# Single mutations in a nanobody against a Lacibacter SPOR domain-containing protein

Target, a SPOR domain-containing protein from Lacibacter: MQIKKIIYTILLPVVLAACTGPKTTTSAPPKEKTVTKKMVNGYQLQVLNTTDRTEALNAKSLLLTKYPQQKTFLMYQSPYYKIRFGNFLTQTEALSYQKKVKTHFTNVFVIPAKFEIKVRE

Starting nanobody (VHH): QVQLVEYGGGSVQAGGYLRLSCVASGSTFRPFLWGWYRQAPGKERELVASILSSGRASYADSVKGRFTISRDNAKNTVYLQMNSLKPEDTAVYYCAAYIIRSGLSTYWGQGTQVTVSS

Structure prediction before any mutation:
């Protein structure tokens, strides 16, 4: 008892339609914004210069807590730990923050500095 | 809860001296930074002297050579020795303590009046 499966060969008519459609779209991928780092001249505050690493870390914690929108840097130049504060493009801004930081530390100096900034194109 | 109490305020003639103290209670953590501040009527509060846990002291220019800050870590106490007092030193004097545990906490005393008469 054999069930003969009739295989129908489906002859699809190959319609060669000329592609007269629109040319390739000129939509390039959206250009990504690039972020570059530039070294610029500006100002920082020198807040503390100590041989005690724990003192430096505590001063950094104070500054980060009181001024969370500003950067605070711990630098080591043997035998001293130095706390530097902020990256200021202008002396006017640095002097404004010097007044604020002087409410916690008496010996705060504006110093010239070079630092990176991120530039979007 | 940390509490700061100032002692040693009062009235003195110009050229005299006073010694302030400030005692911190209610904390097992020692302040990493103490400050003495003063506020004269109609003026903003200003930092006069500060002392770090190492004992390193710093002073405002207006008091250098006349005032000495010191600390006793065992007693959780900060002192301000004020010599050669001037009428311009008349103010309410406040101590502040900066304590770091899991974060920064700042504590203030109630203030003590210092009056220097000419």
């Amino acid at each position: 008892m054999q069930i003969k499966k009739i295989i129908y060969t489906i002859l699809l008519p190959v319609v060669l339609a000329a592609c007269t459609g629109p040319k390739t779209t000129t939509s390039a991928p959206p250009k990504e914004k690039t972020v570059t780092k530039k070294m610029v001249n500006g100002y920082q505050l020198q807040v503390l210069n100590t041989t005690d690493r724990t003192e430096a870390l505590n001063a950094k914690s104070l500054l980060l807590t009181k001024y969370p929108q500003q950067k605070t840097f711990l630098m080591y130049q043997s035998p001293y730990y130095k706390i530097r504060f902020g990256n200021f493009l202008t002396q006017t801004e640095a002097l404004s923050y010097q007044k604020k930081v002087k409410t916690h530390f008496t010996n705060v100096f504006v110093i010239p500095a070079k630092f990176e900034i991120k530039v979007r194109e | 809860q940390v509490q700061l109490v100032e002692y040693g305020g009062g009235s003195v003639q110009a050229g005299g001296y006073l010694r302030l103290s400030c005692v911190a209670s209610g904390s097992t953590f020692r302040p990493f930074l103490w400050g003495w501040y003063r506020q004269a009527p109609g003026k903003e509060r200003e930092l006069v002297a500060s002392i770090l846990s190492s004992g390193r002291a710093s002073y405002a220019d207006s008091v250098k050579g006349r005032f000495t800050i010191s600390r006793d870590n065992a007693k959780n106490t900060v002192y301000l020795q004020m010599n050669s007092l001037k009428p311009e030193d008349t103010a309410v004097y406040y101590c502040a303590a900066y304590i770091i545990r899991s974060g920064l906490s700042t504590y203030w005393g109630q203030g003590t009046q210092v009056t220097v008469s000419s």

The site comprised a target helix running from Glu55 to Lys66, a second helix and loop spanning Lys99 to Asn107, and a strand carrying Leu48 and Thr50. The nanobody approached it with its CDR loops and part of its framework. Residues are numbered sequentially along each chain.

All structures and effects on binding were computed by a predictive model, and none was measured at the bench. Each round made one mutation in the parent, the best nanobody up to that point.

## Round 1: Leu33 to Lys

Mutating Leu33 to Lys in CDR1 was predicted to impair binding severely, and the parent was kept. The leucine had rested against target Phe105, whereas the variant could not be placed reliably. A charge was probably costly beside that aromatic ring.

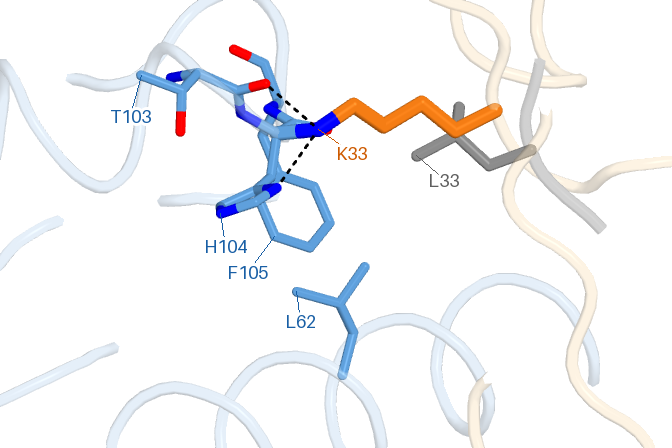
Leu33 to Lys, with the old side chain in gray, the new one in orange, and target Leu62, Thr103, His104 and Phe105 in blue. In every panel, a dashed line is a polar contact in that particular model; a bond that most other predictions lack is treated as absent in the text.

## Round 2: Leu104 to Val

Leu104 to Val in CDR3 left computed binding about the same and was not retained. Leucine had lain against target Leu62, Thr65 and Lys66, and valine exchanged the Lys66 contact for one with Ser61. This helix face appeared to accept either aliphatic side chain.

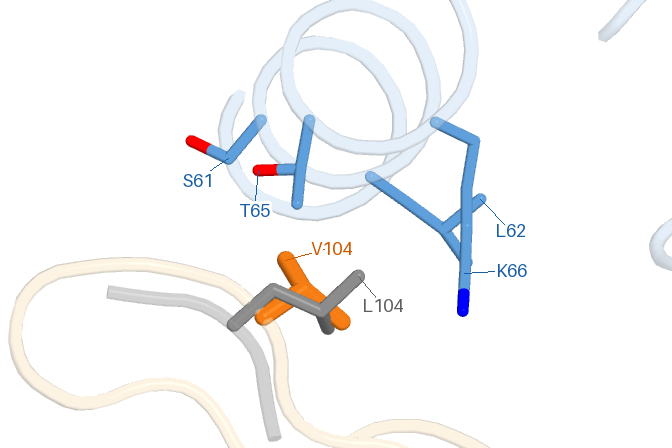
Leu104 to Val beside target Ser61, Leu62, Thr65 and Lys66.

## Round 3: Phe32 to Tyr

Phe32 to Tyr in CDR1 was strongly disfavored by the calculation and was dropped. Phenylalanine had fitted against target Asn58, Ala59 and Leu62, while the variant's placement was uncertain. There may have been little room for an added hydroxyl against the helix.

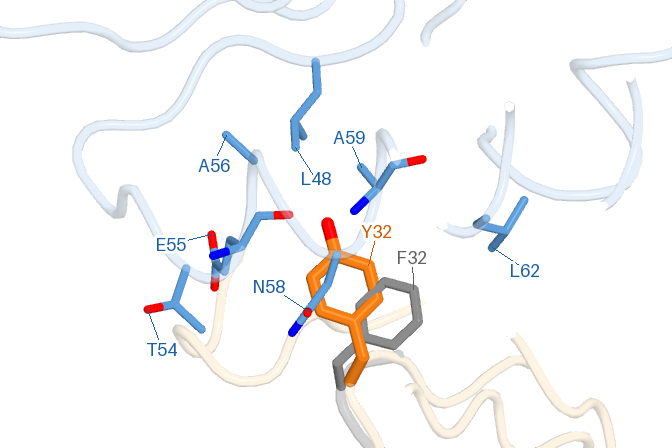
Phe32 to Tyr, overlaid on the parent's pose, with target Glu55, Asn58, Ala59 and Leu62.

## Round 4: Leu104 to Asp

With Leu104 to Asp, computed binding went down sharply, and the mutation was discarded. No dependable complex emerged. Although target Lys66 offered a possible charge partner, replacing the nonpolar cover over target Leu62 with a carboxylate probably cost more than such a pairing could return.

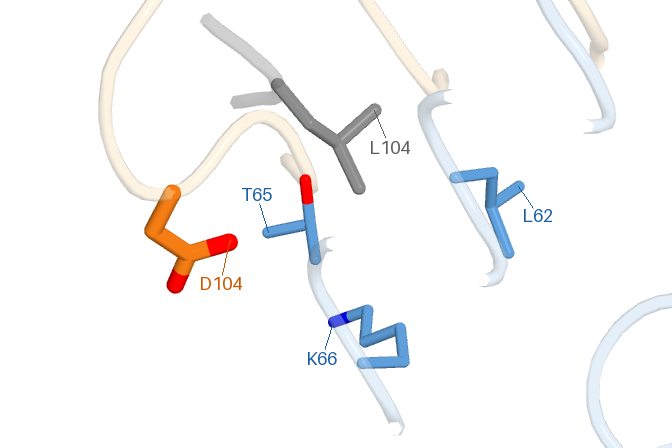
Leu104 to Asp, overlaid on the parent's pose, with target Leu62, Thr65 and Lys66.

## Round 5: Tyr59 to Leu

Tyr59 to Leu in CDR2 was expected to leave affinity essentially unchanged, so the parent stood. Tyrosine had only grazed target Thr106 and Asn107, and leucine just reached the former, consistent with a peripheral position. A hydrogen bond from the nanobody's own Thr106 to target Lys66 disappeared without evident cost.

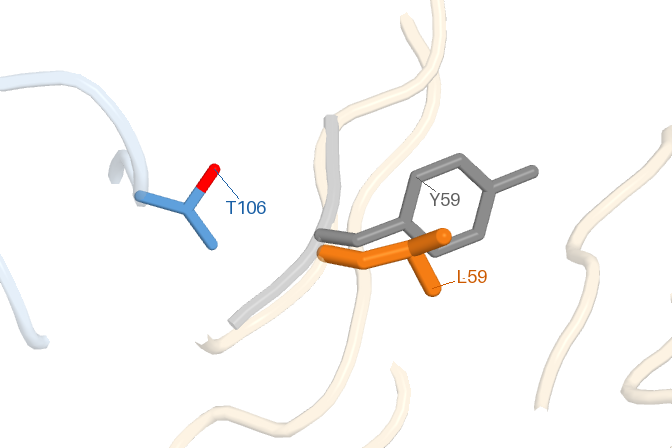
Tyr59 to Leu near target Thr106.

## Round 6: Arg56 to Tyr

The calculation was indifferent to Arg56 to Tyr in CDR2, which was not adopted. Arginine had formed a hydrogen bond with target Thr50 and a salt bridge with target Glu55, whereas tyrosine merely brushed target Asn107. Nanobody Thr106 again lost its bond to target Lys66. The contacts did not explain why these losses were tolerated.

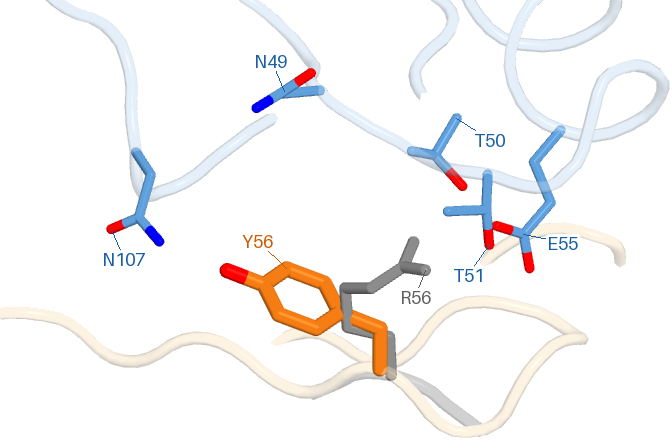
Arg56 to Tyr with target Thr50, Glu55 and Asn107.

## Round 7: Thr106 to Arg

Mutating nanobody Thr106 to Arg in CDR3 was predicted to improve binding, and the variant became the parent. The hydrogen bond to target Lys66 gave way to a positive charge close to that same lysine. Such a pairing would ordinarily repel, so the contacts left the gain unexplained.

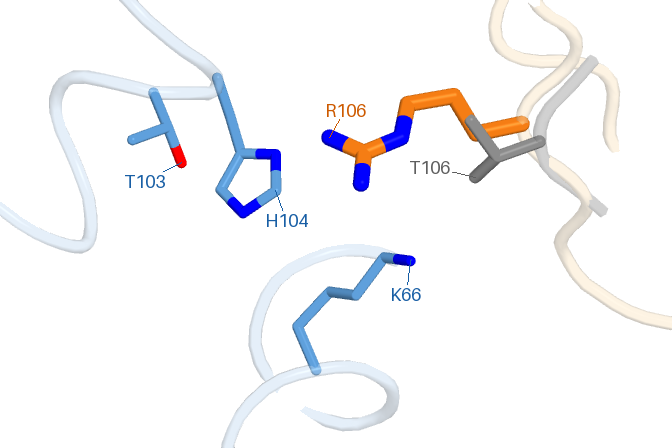
Thr106 to Arg with target Lys66, Thr103 and His104.

## Round 8: Ser54 to Val

Ser54 to Val in CDR2 was expected to reduce affinity greatly and was rejected. Serine had hydrogen-bonded to target Glu55 through both its backbone and its side chain. Valine kept the backbone bond but set nonpolar atoms against target Asp52 and Glu55. This acidic patch probably needed the hydroxyl as a partner.

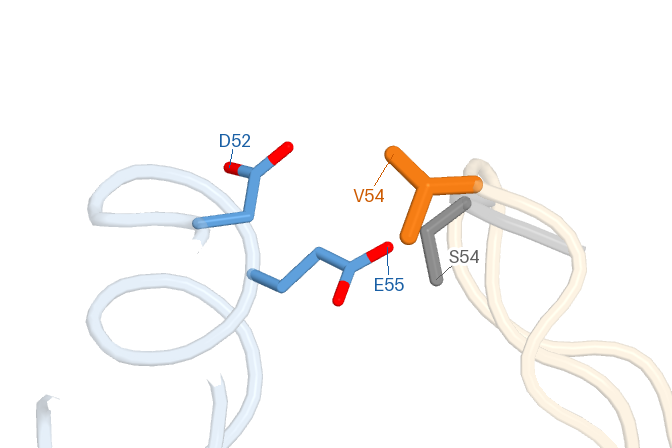
Ser54 to Val beside target Asp52 and Glu55.

## Round 9: Leu52 to Phe

Computed binding went up with Leu52 to Phe in CDR2, and the mutation was carried forward. Leucine had contacted only target Glu55, while the ring also reached target Leu48 and Phe105, plausibly filling a hydrophobic recess. Elsewhere, nanobody Tyr59 gained a backbone hydrogen bond to target Asn107, Leu33 eased away from target Phe105, and Ser54 lost its backbone bond to target Glu55.

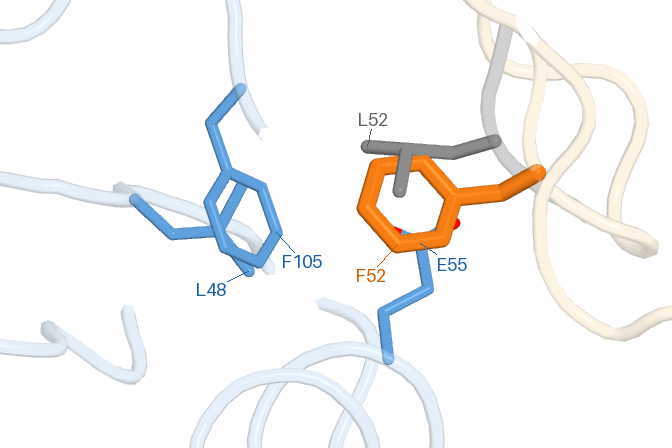
Leu52 to Phe with target Leu48, Glu55 and Phe105.

## Round 10: Ser58 to Asn

The calculation disfavored Ser58 to Asn in CDR2, and serine stayed. Its hydroxyl had hydrogen-bonded to target Thr106, which asparagine scarcely touched. The longer amide was presumably a poor geometric match for that bond, despite being polar too.

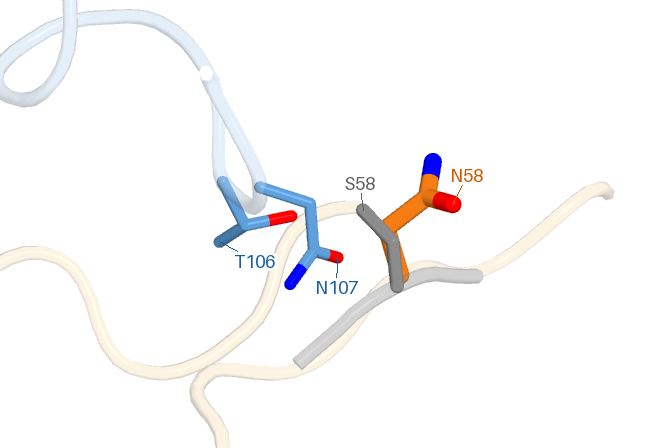
Ser58 to Asn near target Thr106 and Asn107.

## Round 11: Leu33 to Ile

Leu33 to Ile made no appreciable difference to computed binding and was set aside. In this parent, leucine made only glancing contact with target Leu62, His104 and Phe105. Isoleucine settled against Phe105, and nanobody Phe32 picked up target Ala59. Alongside round 1, this suggested that nonpolar character mattered more here than exact shape.

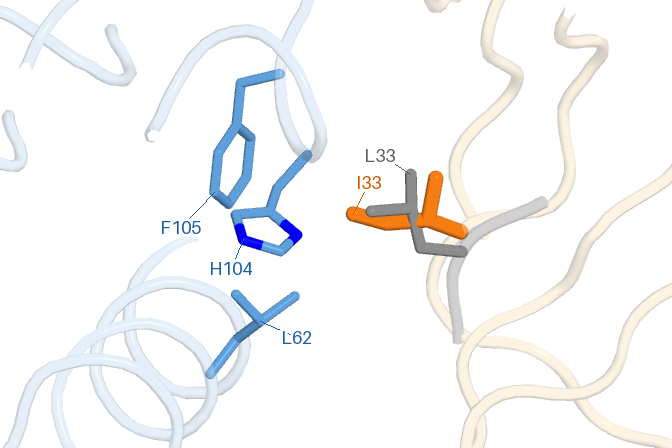
Leu33 to Ile with target Leu62, His104 and Phe105.

## Round 12: Phe32 to Tyr

Phe32 to Tyr, repeated in the current parent, was predicted to impair binding and was not kept. Tyrosine stayed against target Asn58 and hydrogen-bonded to the backbone of target Ala59, but gave up the contact with target Leu62. Nanobody Ser54 lost its bond to target Glu55, while Arg106 gained one to the backbone of target Thr103. The losses apparently outweighed the new bonds.

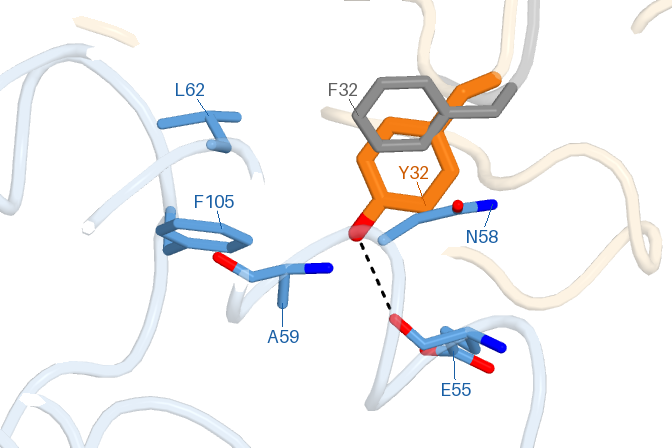
Phe32 to Tyr with target Glu55, Asn58, Ala59 and Leu62.

## Round 13: Phe52 to Lys

With Phe52 to Lys, computed binding went down steeply, and phenylalanine was retained. The ring had lain against target Leu48, Glu55 and Phe105, but the variant had no well-defined bound position. Any attraction to Glu55 was probably too small to offset placing a charge among hydrophobic neighbors.

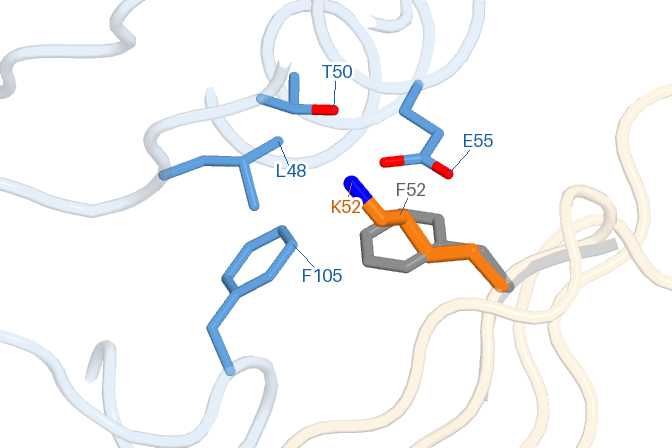
Phe52 to Lys, overlaid on the parent's pose, with target Leu48, Thr50, Glu55 and Phe105.

## Round 14: Leu104 to Val

Leu104 to Val, now made alongside Phe52 and Arg106, was expected to enhance affinity and entered the parent. Valine again contacted target Ser61, Leu62 and Thr65 and left Lys66, this time adding a backbone hydrogen bond to Thr65. Nanobody Arg106 no longer sat close to target Lys66 and bonded to the backbone of target Thr103, although Tyr59 lost its bond to target Asn107. Relief of charge repulsion may explain why a mutation that was neutral in round 2 helped here.

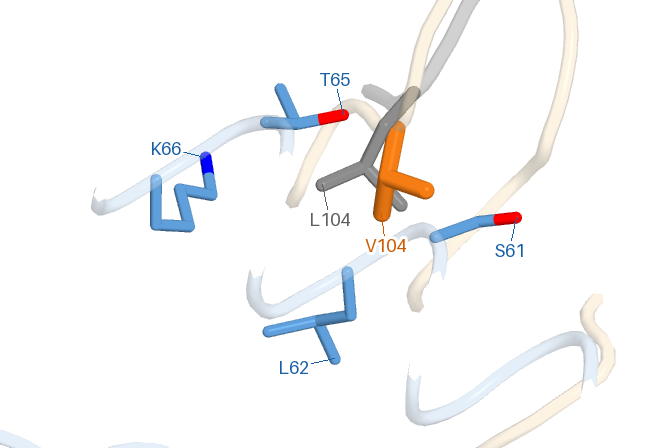
Leu104 to Val with target Ser61, Leu62, Thr65 and Lys66.

## Round 15: Arg106 to Lys

Predicted affinity held roughly steady with Arg106 to Lys, and arginine remained. Lysine preserved the hydrogen bond to the backbone of target Thr103 but not the one to target His104, suggesting that the latter added little.

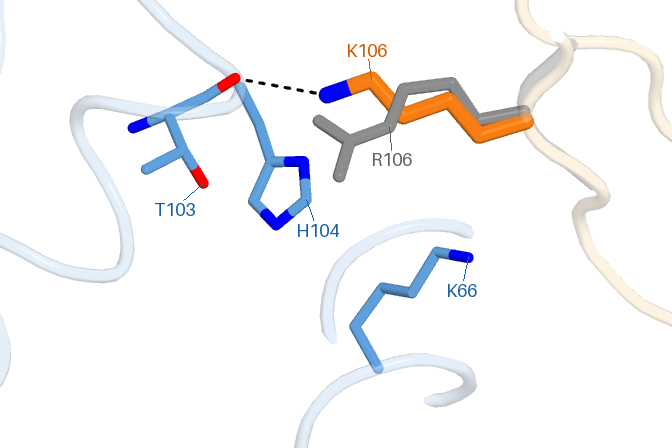
Arg106 to Lys with target Lys66, Thr103 and His104.

## Round 16: Tyr59 to Phe

Tyr59 to Phe was neither favored nor disfavored by the calculation, leaving the parent unchanged. Both rings only skimmed target Thr106 and Asn107, so the hydroxyl appeared dispensable.

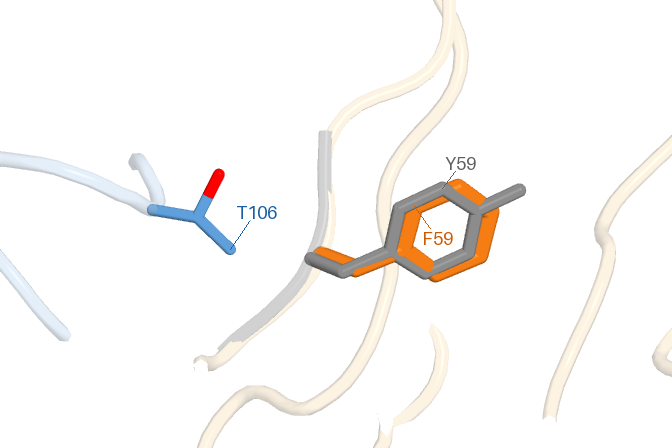
Tyr59 to Phe near target Thr106.

## Round 17: Tyr98 to Val

Tyr98 to Val in CDR3 was expected to reduce affinity and was discarded. Valine still touched target Leu62 but lost tyrosine's packing and hydrogen bond with target His104. Nanobody Val104 lost its Ser61 contact and Thr65 bond on the target helix, and Arg56 no longer leaned on target Glu55. New contacts from nanobody Phe32 to target Glu55, Ala59 and Phe105 apparently did not compensate.

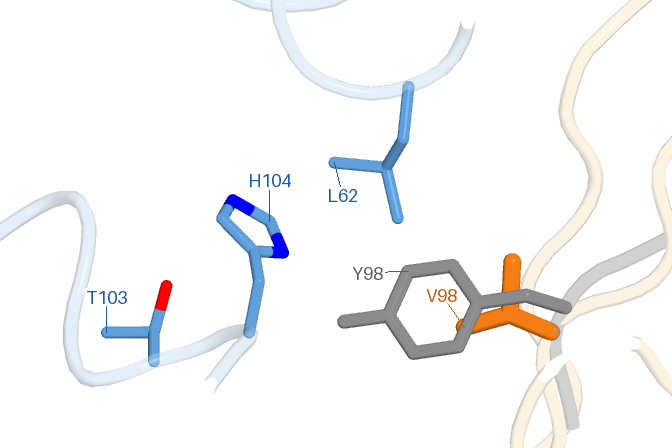
Tyr98 to Val with target Leu62, Thr103 and His104.

## The final design

The best design combined Leu52 to Phe, Leu104 to Val and Thr106 to Arg. It was predicted to bind far better than the starting nanobody, with a confidently modelled interface.

Final sequence: QVQLVEYGGGSVQAGGYLRLSCVASGSTFRPFLWGWYRQAPGKERELVASIFSSGRASYADSVKGRFTISRDNAKNTVYLQMNSLKPEDTAVYYCAAYIIRSGVSRYWGQGTQVTVSS

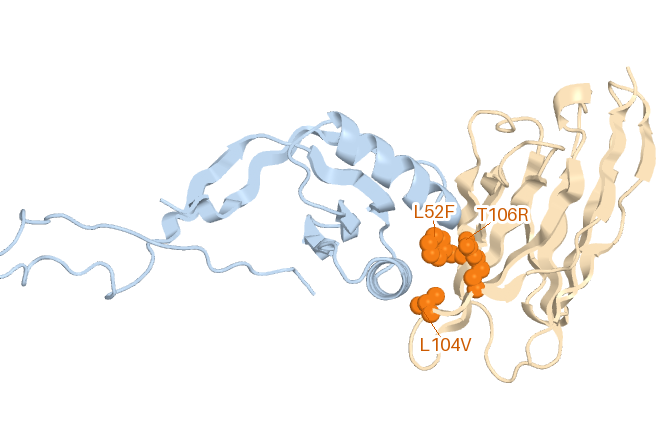
The final complex, with the target in pale blue, the nanobody in pale orange and the mutated side chains as orange spheres.

## What this target wants from a binder

The predictions favored a nonpolar center. On the nanobody, this meant Phe32 against target Asn58 and Leu62, Phe52 reaching target Leu48, Leu or Ile at 33 near target Phe105, and Tyr98 spanning target Leu62 and His104. Position 104 called for an aliphatic side chain, with valine preferred once Phe52 and Arg106 were present.

Around that center they favored serines at nanobody positions 54 and 58, facing target Glu55 and Thr106 respectively, and Arg or Lys at 106 reaching the backbone of target Thr103. Nanobody positions 56 and 59 tolerated the replacements tried. Framework Tyr37 and Leu47 met the target segment from Thr103 to Thr106, and Glu44 paired with target Lys99, but none was tested by mutation.

The calculation disfavored lysine at nanobody positions 33 and 52, aspartate at 104, an added hydroxyl at 32, valine at 54 or 98, and asparagine at 58. In particular, a nearby opposite charge on the target did not make a hydrophobic position suitable for a charged side chain.